Engineer: The target is thioredoxin from Thermodesulfobacteriota: MLRSGSTATVVELDDRKFDQVVGHSSLPVLVDFYSPTCGPCRMMAPVIENLARAYAGRAVIAKLDTSRHQMTAARFQIRGVPTLLFFKNNKLVDQVVGAVPQPEIEQRLNVLLS

The starting antibody Fv, with heavy (HC) and light (LC) chains each numbered sequentially, is: VH: QVQLQESGPGLVKPSETLSLTCTVSGGSVTSRNVFWGWIRQPPGKGLEWIGSILNGEIKAYNPSLKSRVTISVDTSKNQFSLKMNSMTAADTAVYYCARSRDRYYGPGGEYDGVFFDYWGQGTLVTVSS VL: QSALTQPPSVSGAPGQRVAISCTGSSANIGAENPVHWYQQLPRTAPKLLIYGNNKRPSGVPDRFSGSQSGTSASLVITGLQPEDEADYFCQSEGGKRFILVFGTGTKVTVL

Analyst: Every structure and binding effect here is computed rather than measured.

Engineer: The first candidate has HC Y to E at position 104 and LC E to Q at position 93. The tyrosine touches target P40; the glutamate bonds to target G39's backbone and salt-bridges target R42. Is binding more or less avid?

Analyst: More avid, the predictions say, so this becomes the template. HC E104 has no stable contact, while LC Q93 hydrogen-bonds to target T37's backbone and rests against R42. A neutral amide may suit this spot, though neither edit is isolated.

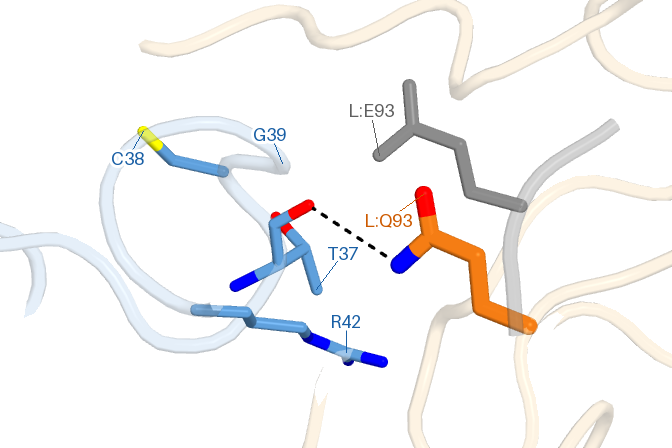
LC E to Q at position 93, old side chain gray and new orange, with target T37, C38, G39 and R42 blue. The close-ups each come from a single predicted structure, whose polar contacts are dashed; the text counts only contacts that most of the models share.

Engineer: Next come HC D to E at position 102, touching target P40, and LC F to I at position 98, touching target G39, R42 and M43. Which way does binding move?

Analyst: Sharply downward, as predicted. No reliable pose emerges, so blaming the lost aromatic ring is tentative.

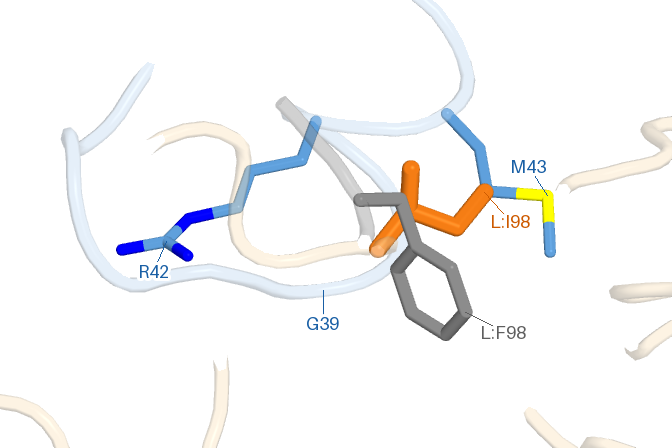
LC F to I at position 98, overlaid on the template's pose, with target G39, R42 and M43.

Engineer: HC Y111 touches target T37 and bonds to its backbone. Does Y to G at position 111 improve the binder?

Analyst: Computationally it does, giving a new template. HC G111 only grazes target T37, but HC G109 gains backbone hydrogen bonds to target S35 and T37. Glycine probably lets the loop settle closer.

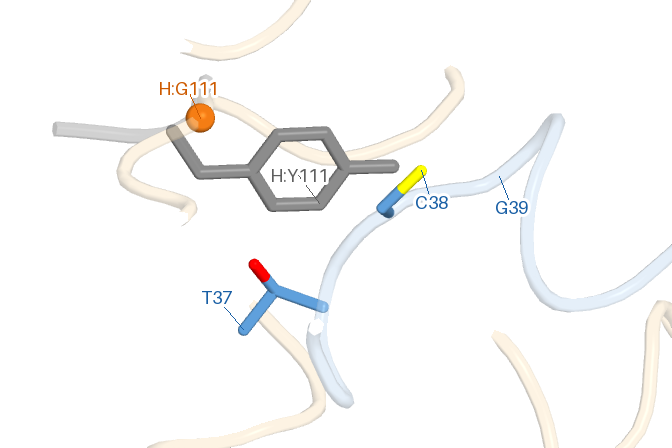
HC Y to G at position 111, with target T37, C38 and G39.

Engineer: Take HC G to P at position 111, grazing target T37, with LC R to K at position 97, which bonds to target R42, touches P46 and salt-bridges E49. Is the target held more firmly?

Analyst: No, less firmly in the model. HC P111 touches target T37 and C38, but neighbouring backbone bonds vanish, and LC K97 loses target P46 and E49. Loop stiffening or lysine's shorter reach could be responsible.

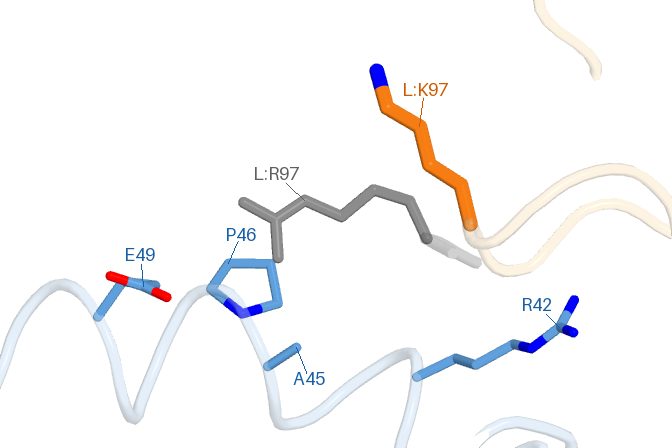
LC R to K at position 97, with target R42, P46 and E49.

Engineer: HC Y105 touches target C38, P40 and V81, pairing backbones with V81; LC R97 contacts target R42, P46 and E49. After HC Y to R at position 105 and LC R to D at position 97, is binding more or less avid?

Analyst: Less avid, by prediction. HC R105 bonds to target T37, while LC D97 merely brushes target R42. An acid near target E49 is plausibly unfavorable, though either edit could contribute.

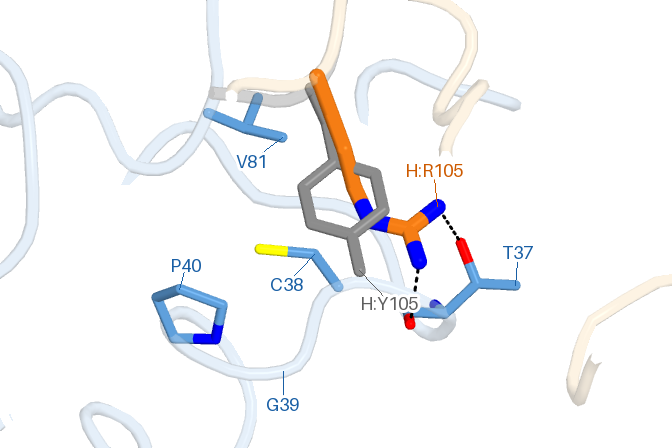
HC Y to R at position 105, with target T37, C38, P40 and V81.

Engineer: Which direction does binding take with LC F to V at position 98 alone, where the ring meets target G39, R42 and M43?

Analyst: Predicted binding falls steeply. Valine touches the same residues, but LC R97 loses its backbone bond to target R42. The larger ring probably fills this space and braces its loop.

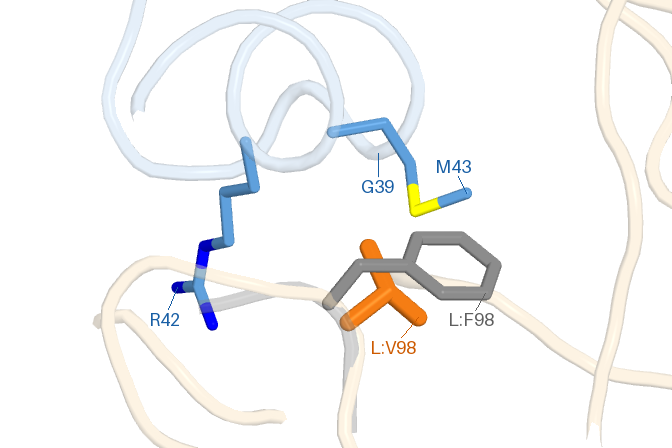
LC F to V at position 98, with target G39, R42 and M43.

Engineer: HC G106 skims target R79, G80 and V81. Is G to Y at position 106 an improvement?

Analyst: Apparently not; modelled binding hardly changes, and the template stays. Tyrosine lies against target R79 and HC P107 gains packing, but lost loop hydrogen bonds may offset that.

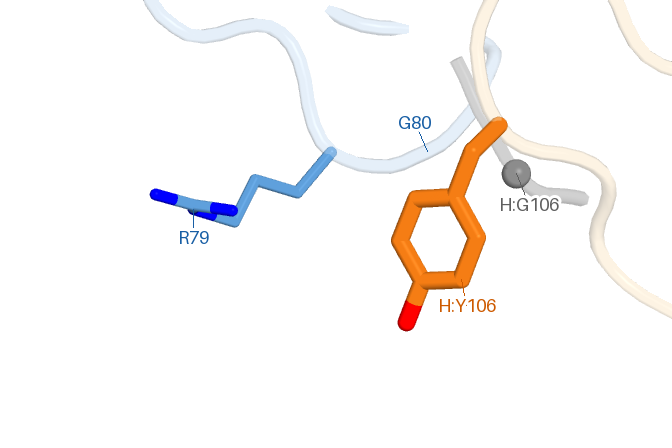
HC G to Y at position 106, with target R79 and G80.

Engineer: Consider HC F to D at position 35 with LC F to L at position 98. Both rings touch target G39 and M43, the first also P40, the second R42. Is the grip firmer?

Analyst: No, far weaker in the prediction, with no trustworthy pose. Removing both rings and placing a charge by a nonpolar patch probably undermines the interface.

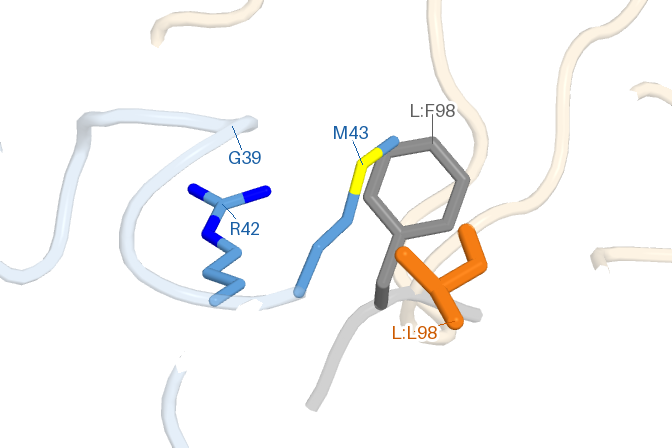
LC F to L at position 98, with target G39, R42 and M43.

Engineer: Now HC I to L at position 58, touching target M43, A99 and V100, and LC A to P at position 31, grazing target T37. More avid or less?

Analyst: More avid, as computed, and both edits enter the template. HC L58 keeps only target A99 and V100, and LC P31 still grazes target T37. The contacts don't explain the gain.

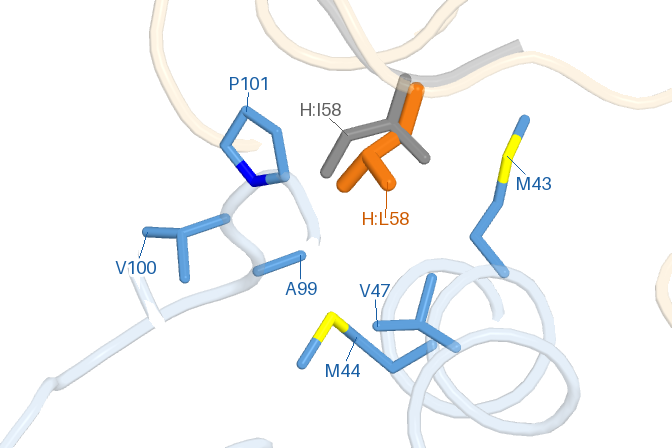
HC I to L at position 58, with target M43, A99 and V100.

Engineer: LC R97 bonds through its backbone to target R42 and salt-bridges E49. Where does R to Y at position 97 send binding?

Analyst: Neither way, predictions suggest, so arginine stays. Tyrosine lies along target A45, P46 and E49, hydrogen-bonding to E49. LC K96 takes over the salt bridge, perhaps compensating.

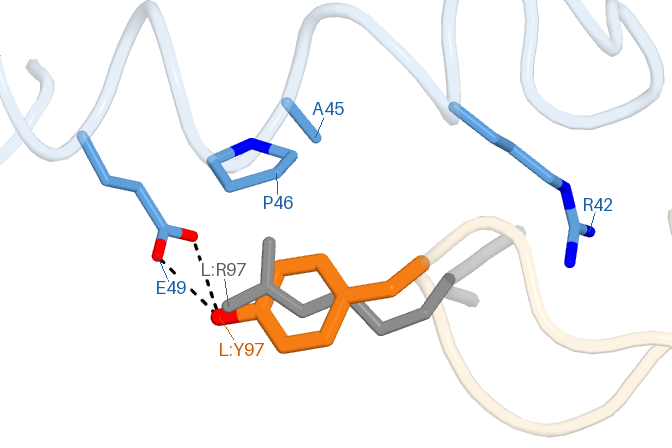
LC R to Y at position 97, with target R42, A45, P46 and E49.

Engineer: HC A60 touches target M43, while HC D102 now lacks a stable contact. Do A to S at position 60 and D to N at position 102 help?

Analyst: It appears not; expected binding is similar, so neither is kept. HC N102 meets target C38 through P40 and bonds to G39's backbone, but HC S60 scarcely reaches target M43. Gains and losses may cancel.

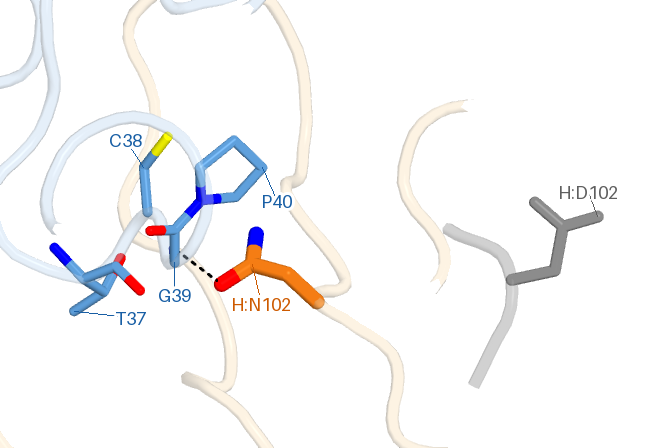
HC D to N at position 102, with the template overlaid on the new pose beside target T37 through P40.

Engineer: Does HC V to K at position 114, skimming target G39, plus LC F to Q at position 98, against target G39, R42 and M43, tighten the hold?

Analyst: No, the modelled hold is much looser, without a dependable pose. Polar side chains probably suit this patch poorly, though their separate effects are unknown.

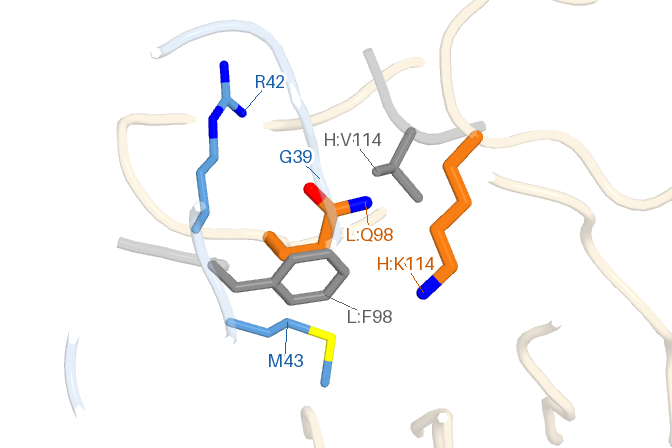
LC F to Q at position 98 and HC V to K at position 114, with target G39, R42 and M43.

Engineer: HC D102 has no lasting contact; HC Y105 touches target C38 and P40 and pairs backbones with V81. With D to N at position 102 and Y to T at position 105, is binding more or less avid?

Analyst: Neither, by prediction, so the template stands. HC T105 disengages, while HC N102 covers target C38 through P40 and bonds to G39, possibly standing in for tyrosine.

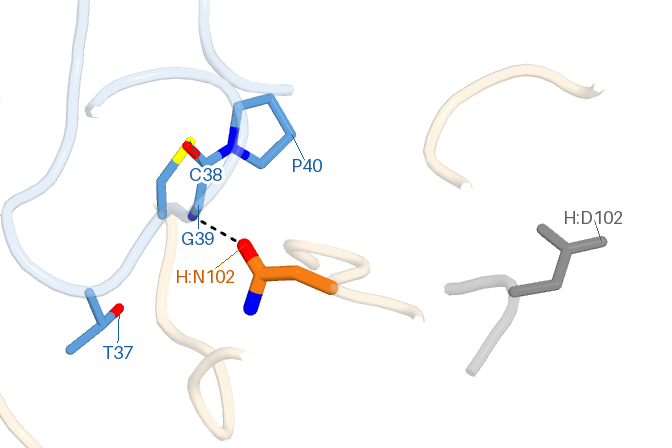
HC D to N at position 102, with the template superimposed on the new pose near target T37 through P40.

Engineer: Pair HC D to N at position 102, where aspartate lacks a steady partner, with LC R to Y at position 97, where arginine engages target R42 and E49. Which way does binding go?

Analyst: Computed binding stays about level, and neither is adopted. Asparagine bonds to target G39 and tyrosine to target E49, but HC N55 and G109 lose hydrogen bonds, perhaps an even trade.

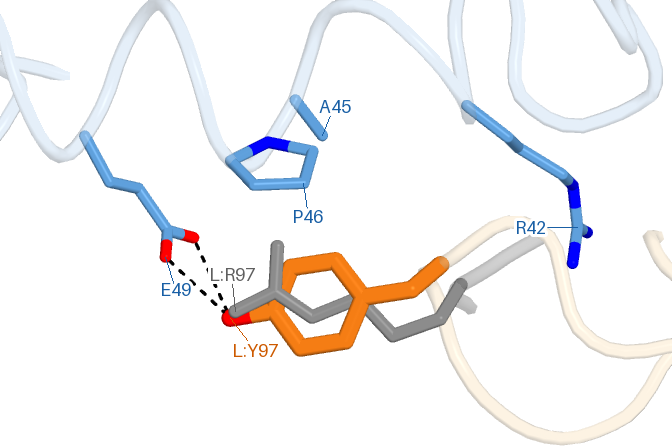
LC R to Y at position 97, beside target R42, A45, P46 and E49.

Engineer: Is the binder improved by HC G to A at position 109, whose backbone bonds to target S35 and T37, with LC R to Y at position 97, contacting target R42 and E49?

Analyst: Seemingly not; predicted binding is similar, and the template remains. HC A109 loses its bonds, which tyrosine's packing on target A45, P46 and E49 may help offset.

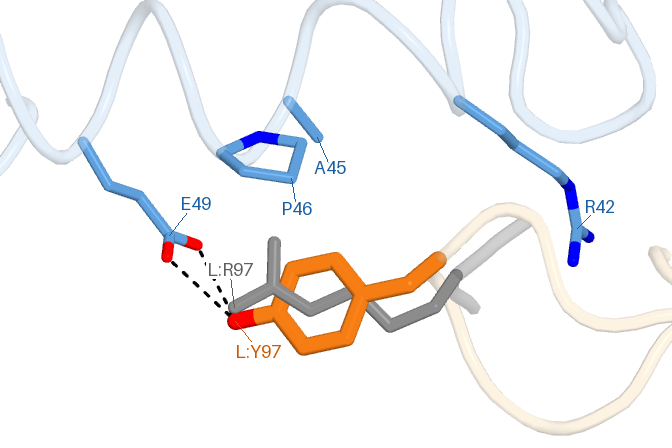
LC R to Y at position 97, near target R42, A45, P46 and E49.

Engineer: HC F35 covers target G39, P40 and M43, and HC G113 brushes target T37. Do F to I at position 35 and G to L at position 113 bind the target more firmly?

Analyst: No, about as firmly in the model, so neither carries forward. HC I35 retains target P40 and M43; HC L113 still only brushes target T37. Nonpolar bulk may suffice at HC position 35.

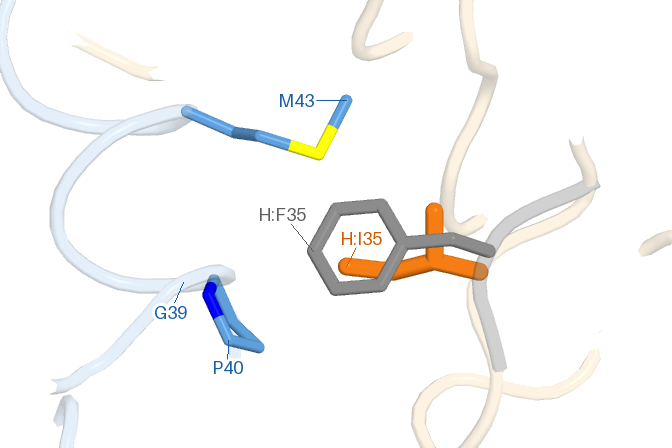
HC F to I at position 35, with target G39, P40 and M43.

Engineer: HC R32 bonds to target V97's backbone, and HC L54 rests on target P40 and M43. After R to S at position 32 and L to G at position 54, is binding more or less avid?

Analyst: Far less avid, predictions indicate. Neither replacement holds a contact, and nearby contacts with target A99, V100 and P101 are lost. Either shortening could loosen this flank.

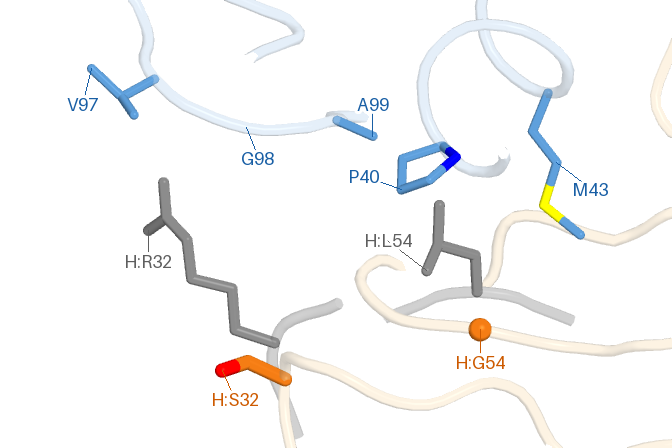
HC L to G at position 54 and R to S at position 32, with target P40, M43, V97 and A99.

Engineer: Which candidate is best overall?

Analyst: The template carrying HC L58, E104 and G111 with LC P31 and Q93, predicted to bind far better than the start: VH: QVQLQESGPGLVKPSETLSLTCTVSGGSVTSRNVFWGWIRQPPGKGLEWIGSILNGELKAYNPSLKSRVTISVDTSKNQFSLKMNSMTAADTAVYYCARSRDREYGPGGEGDGVFFDYWGQGTLVTVSS VL: QSALTQPPSVSGAPGQRVAISCTGSSANIGPENPVHWYQQLPRTAPKLLIYGNNKRPSGVPDRFSGSQSGTSASLVITGLQPEDEADYFCQSQGGKRFILVFGTGTKVTVL

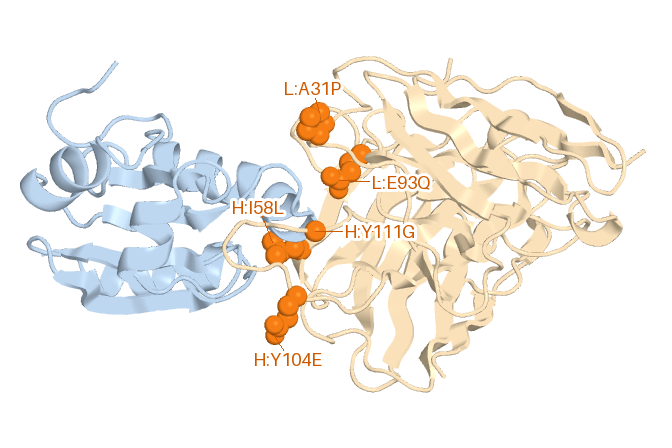
The final complex, target pale blue and binder pale orange, with side chains differing from the start as orange spheres.

Engineer: What does this target want from a binder?

Analyst: The predictions favor nonpolar cover over target G39, P40 and M43, most clearly from LC F98, alongside HC L54 and F or I at HC position 35. Around that, they favor hydrogen bonds from LC Q93 to target T37 and HC R32 to target V97, leucine at HC position 58, and flexible glycine at HC position 111. LC position 97 suits arginine or tyrosine, both reaching target E49.

They argue against shrinking LC F98. Less certainly, since those edits come paired, they disfavor acids at HC position 35 or LC position 97, proline at HC position 111, and trimming HC R32 and L54 together.